User: The target is a tail assembly chaperone from Ancylobacter.

Target sequence: MPIMDQLHTAQAATIPMVRVRHGSVVFDIDSLDEALAFATAHPHPGGAYEEMLRLLRGATDPEDVAEAGHAFQWWAEATNLVAGPVRC

Starting antibody Fv, numbered sequentially along each chain: VH: QVQLVQSGAEVKKPGASVKVSCKAFGYTFGISELHWVRQAPGQGLEWVGWIFPGIGKTNYAQKFQGRVTMTRDTSISTAYMELSRLRSDDTAVYYCARRKSGGRSDSIWGQGTMVTVSS VL: DIQMTQSPSSVSASVGDRVTIACRASESVSNYLNWYQQRPGKAPQLLIYAASTLQSGVPSRFSGSGSGTDFTLTINSLQPEDFATYYCQQGRTTRRTFGGGTKLEIK

Advisor: Every structure and outcome here comes from prediction rather than measurement.

User: What does VH F52L/S101H do?

Advisor: VH F52 rests against target E67, H70 and A71, while VH S101 grazes target L55, D64 and E67. The design ranks far worse than the start. It has no reliable pose, so losing the aromatic ring is only a possible cause.

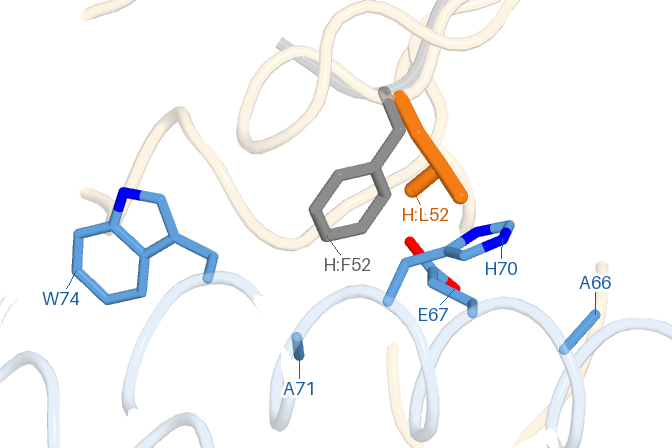
VH F52L laid onto the earlier pose, with the old side chain gray, the new one orange, and target residues including E67, H70 and A71 blue. Each close-up shows one of several predicted models, with close polar atoms joined by dashes; the text goes by what most predictions agree on, which may be fewer bonds.

User: What about VL Y32K/T93S?

Advisor: VL Y32 lies against target D61 and P62, and VL T93 skims target E63. This ranks worse than the start. Lysine forms a salt bridge with target D61 but leaves P62, and VH W50 loses target H70. The charge pair may not repay the lost packing.

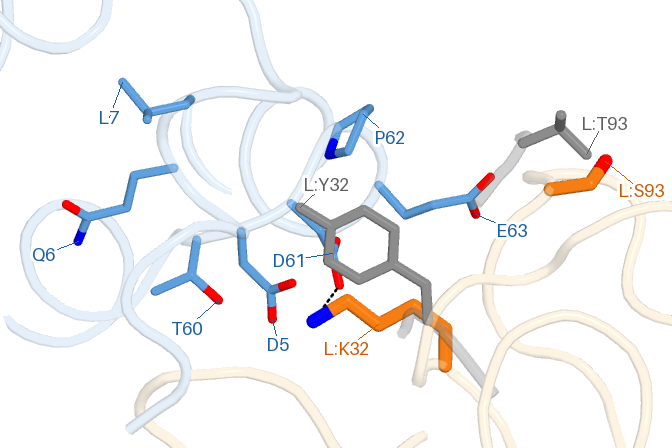
VL Y32K/T93S beside target D61, P62 and E63.

User: And VL R92Q?

Advisor: This CDR-L3 arginine hardly reaches target P62. Glutamine ranks better, giving the best design so far. Its contact is just as faint, so the contacts do not explain the gain.

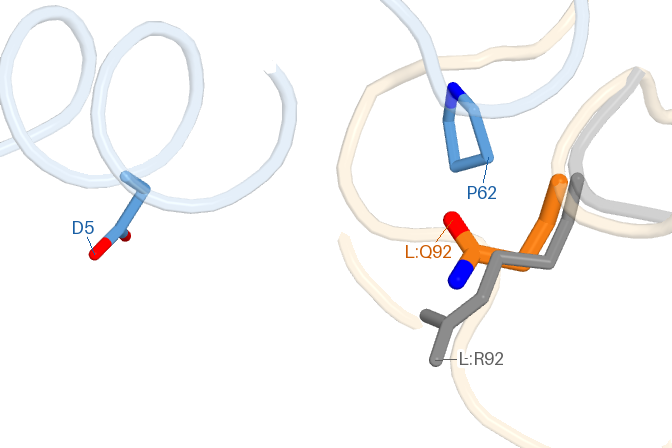
VL R92Q with target D5 and P62.

User: Keeping VL Q92, how does VH R104P fare?

Advisor: In CDR-H3, VH R104 forms salt bridges with target E51 and E67 and leans on L55. Proline ranks far worse. It only brushes target D61 and D64. Removing a positive charge from this acidic surface probably hurts, and proline may also distort the loop.

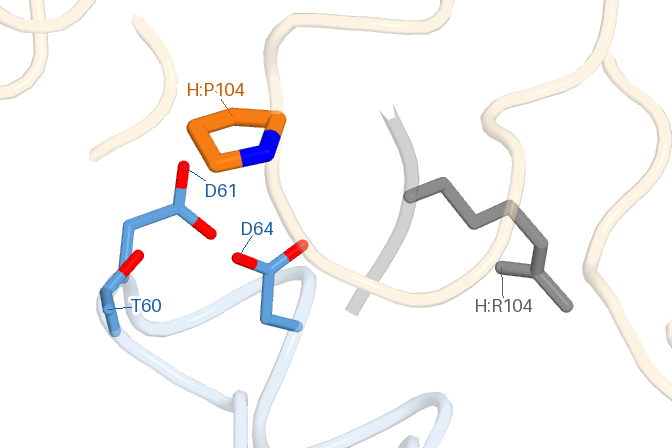
VH R104P near target T60, D61 and D64, with the old binder laid onto the new pose.

User: What happens with VH G102I and VL Y32K?

Advisor: The backbone of VH G102 hydrogen-bonds to target D64, and VL Y32 covers target D61 and P62. The pair ranks worse than the best design so far. Isoleucine meets target G58, A59 and D64 without that bond, while lysine again trades P62 for a salt bridge to D61. VH S101 gains a bond to target E67, but VH R104 leaves target L55. Either mutation could be responsible.

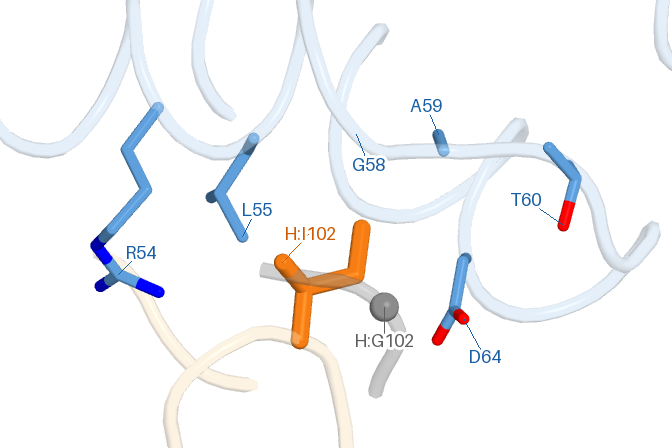
VH G102I near target G58, A59 and D64.

User: How about VH T28Y/I55S?

Advisor: VH T28 hydrogen-bonds to target E51 and touches A48 and W74; VH I55 sits against target H70, Q73 and W74. The result ranks far worse, and no dependable pose emerges. Tyrosine may be too bulky, or serine too small and polar for the aromatic patch.

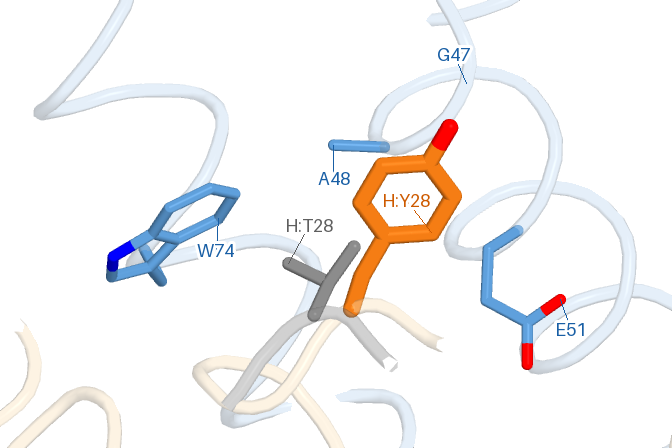
VH T28Y with target A48, E51 and W74.

User: And VH T28L alone?

Advisor: It replaces the same CDR-H1 threonine beside target A48, E51 and W74, and ranks far worse. Leucine still touches A48 and E51, but its side chain cannot hydrogen-bond. A preference for a small hydroxyl-bearing residue would fit both substitutions here.

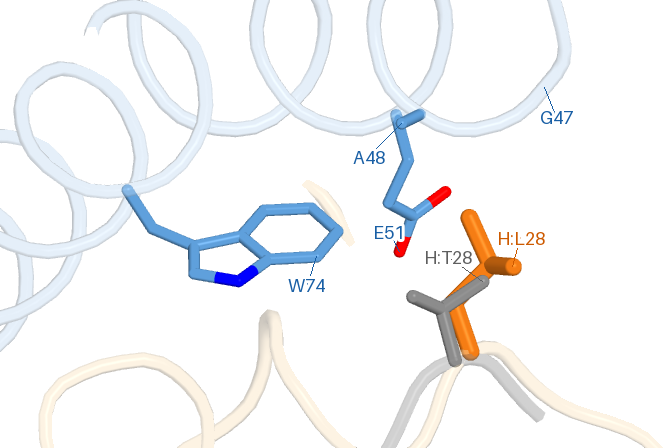
VH T28L with target A48, E51 and W74.

User: What does VL Y32K/Q92E give?

Advisor: VL Y32 contacts target D61 and P62, and VL Q92 lies at the edge of that proline. This design ranks far worse. Lysine touches both target residues without a salt bridge, and glutamate remains peripheral. Negative charge near an acidic target may add to the cost of losing tyrosine, though neither mutation is tested alone.

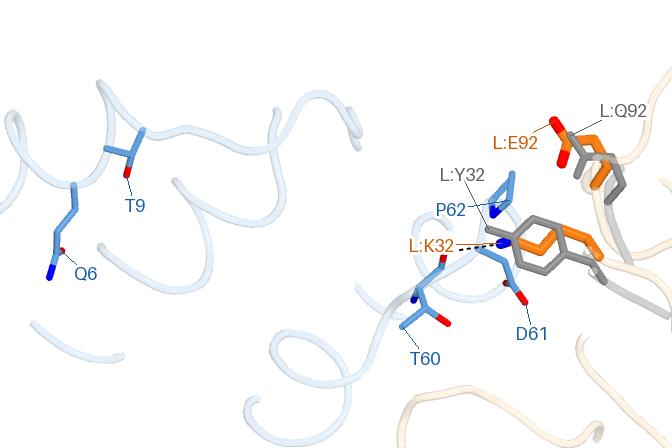
VL Y32K/Q92E near target D61 and P62.

User: What about VH I31F/G54F?

Advisor: VH I31 nestles among target E51, M52, L55, A71 and W74, and VH G54 just reaches that tryptophan. Together the mutations rank far worse. VH F31 adds target A48, and VH F54 meets target H70, Q73 and W74. However, VH T28, F52 and I55 lose target W74, A71 and H70, respectively, suggesting that the new rings displace well-placed neighbors.

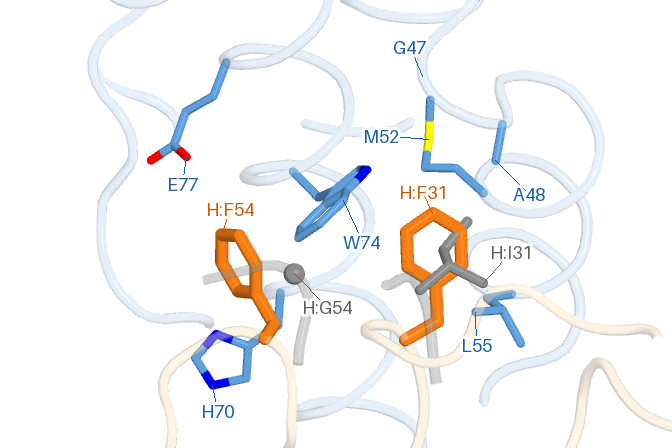
VH I31F/G54F with target M52, L55, H70 and W74.

User: How does VH S32R/S101H do?

Advisor: Both serines make only glancing contact, VH S32 with target E51 and E67, and VH S101 with target L55, D64 and E67. The pair ranks better and becomes the best design so far. Arginine lies against target L55 and forms a salt bridge with E67. Histidine hydrogen-bonds to target E67 and the L55 backbone, and fits against A59, D64 and A68. VH K100 also gains salt bridges to target D61 and D64.

The longer side chains seem to span gaps that serine cannot. VH S101H is tolerated here, which casts suspicion on VH F52L in the earlier pairing.

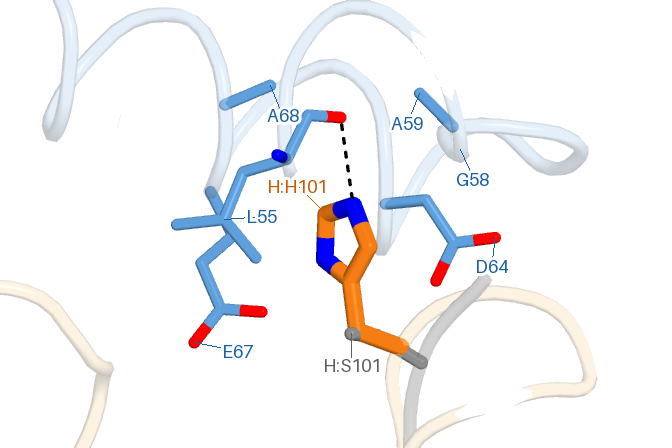
VH S101H among target L55, A59, D64, E67 and A68.

User: With that pair carried forward, what does VH R99K do?

Advisor: VH R99 pairs with target D61, E63, D64 and E67. Lysine ranks about the same, so arginine stays. The new residue keeps salt bridges to target D64 and E67 and bonds to the E63 backbone, suggesting that positive charge matters more than its exact shape.

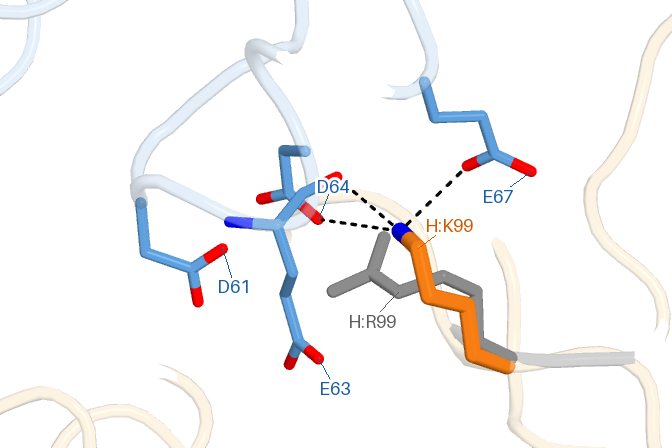
VH R99K with target D61, E63, D64 and E67.

User: And VH K100G?

Advisor: This lysine forms salt bridges with target D61 and D64. With glycine, the design ranks worse. Only a faint contact with D64 remains, and like charges come together: VH R32 near target R54, and VH E33 near target E63. Lost attraction and a looser loop could both contribute.

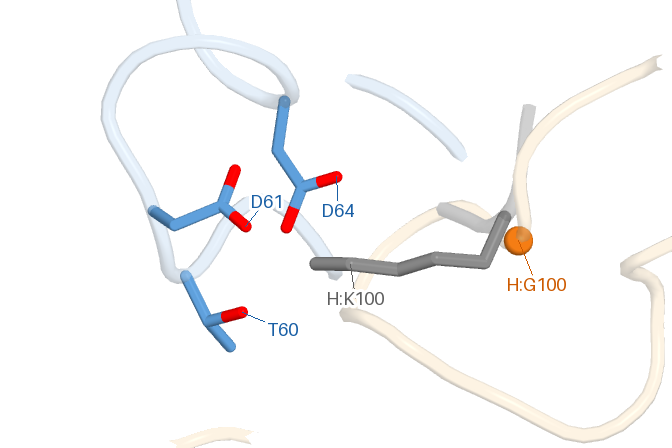
VH K100G near target T60, D61 and D64.

User: What happens with VH R32G?

Advisor: VH R32 rests on target L55 and pairs with E67. The mutation ranks far worse. Glycine scarcely reaches E67, and VH K100 loses its salt bridges too. Despite new hydrogen bonds elsewhere, the arginine appears important, perhaps partly for positioning CDR-H3.

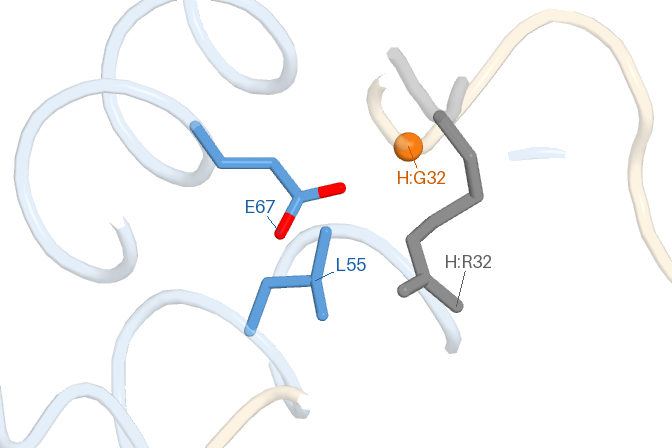
VH R32G beside target L55 and E67.

User: How about VH G30A/E33T?

Advisor: VH G30 grazes target W74, while VH E33 touches target E67 and bonds to it through the backbone. This ranks better and is now the best design so far. Alanine settles against target W74, and threonine preserves the E67 contacts. VH R32 gains a salt bridge to target E51 and VH H35 a hydrogen bond to target E63, although VH R99 loses target E67 and VH T28 loses target W74. The added methyl group, the removal of an acid facing acids, or both may explain the gain.

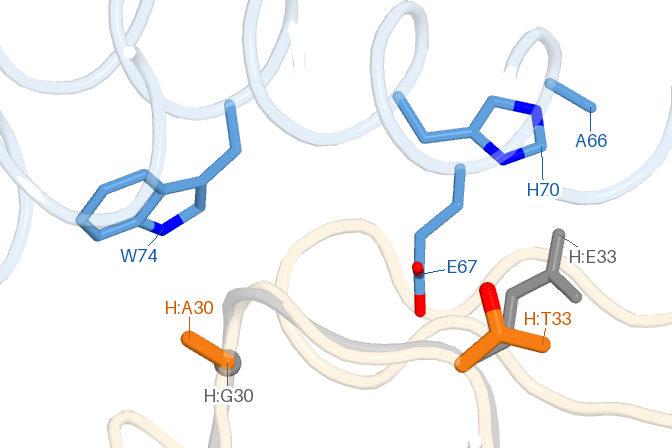
VH G30A/E33T with target E67, H70 and W74.

User: Building on that, what about VH G103A with VL G91F?

Advisor: VH G103 makes a backbone hydrogen bond to target T60, and VL G91 skims target P62 and E63. The ranking is essentially unchanged, and neither mutation is kept. Phenylalanine presses against target D61 and E63, but alanine has no stable contact, and the recently gained VH R32 and H35 interactions disappear. Gains and losses may cancel.

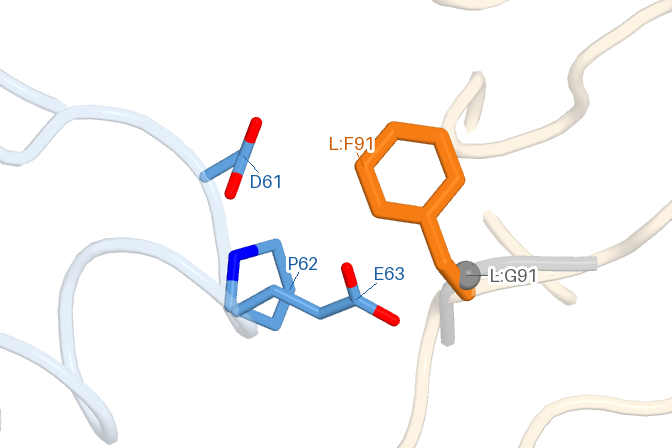
VL G91F near target D61, P62 and E63.

User: And VH I31T/R99I?

Advisor: VH I31 contacts target E51, M52, A71 and W74, and VH R99 pairs with target D61, E63 and D64. The design ranks far worse. Threonine keeps only target A71 and W74, and the new isoleucine makes no lasting contact. Reduced packing and lost salt bridges are both plausible causes.

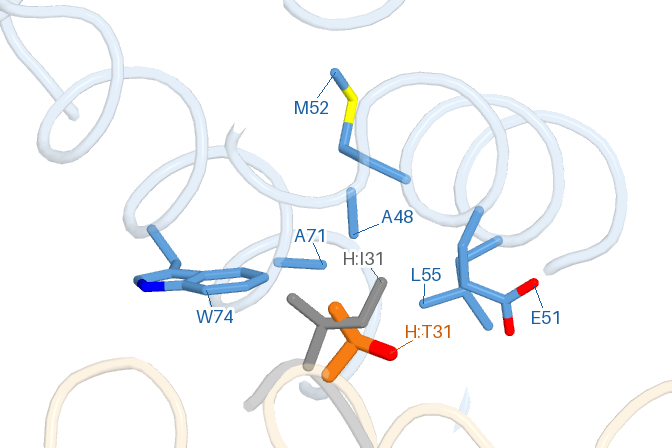
VH I31T among target E51, M52, A71 and W74.

User: Which design is best overall, and what does this target want?

Advisor: The best carries VH G30A/S32R/E33T/S101H and VL R92Q. It ranks far better than the start and has a confident predicted interface.

Its sequence: VH: QVQLVQSGAEVKKPGASVKVSCKAFGYTFAIRTLHWVRQAPGQGLEWVGWIFPGIGKTNYAQKFQGRVTMTRDTSISTAYMELSRLRSDDTAVYYCARRKHGGRSDSIWGQGTMVTVSS VL: DIQMTQSPSSVSASVGDRVTIACRASESVSNYLNWYQQRPGKAPQLLIYAASTLQSGVPSRFSGSGSGTDFTLTINSLQPEDFATYYCQQGQTTRRTFGGGTKLEIK

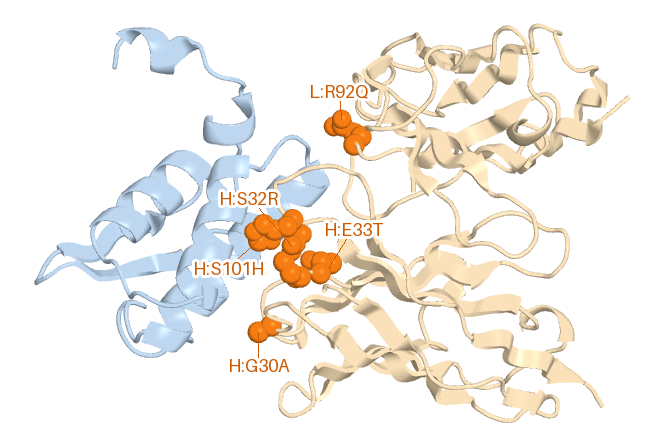
The whole final complex, with the target pale blue, the binder pale orange and side chains that differ from the start as orange spheres.

The predictions favor positive charge facing the acidic target residues E51, D61, E63, D64 and E67. That means arginine at VH 32 and arginine or lysine at VH 99, with VL R96 also pairing with target E63. VH K100 and R104 are worth keeping because replacing either lowers the rank, although neither is among the final design's main contacts.

Along the target's helices, they favor a small hydrogen-bond donor at VH 28 and fitted hydrophobic packing: VH A30 and I31 by target W74, and VH W50, F52 and I55 around target H70. VH A30, T33 and H101 are supported only as members of pairs. Tyrosine appears preferable to lysine at VL 32, as does neutral glutamine to a charged residue at VL 92.

They disfavor stripping the basic residues from the VH loops and, less certainly, placing acids near the target's acidic patch or crowding existing contacts with large rings. Extra contact alone does not ensure stronger predicted binding.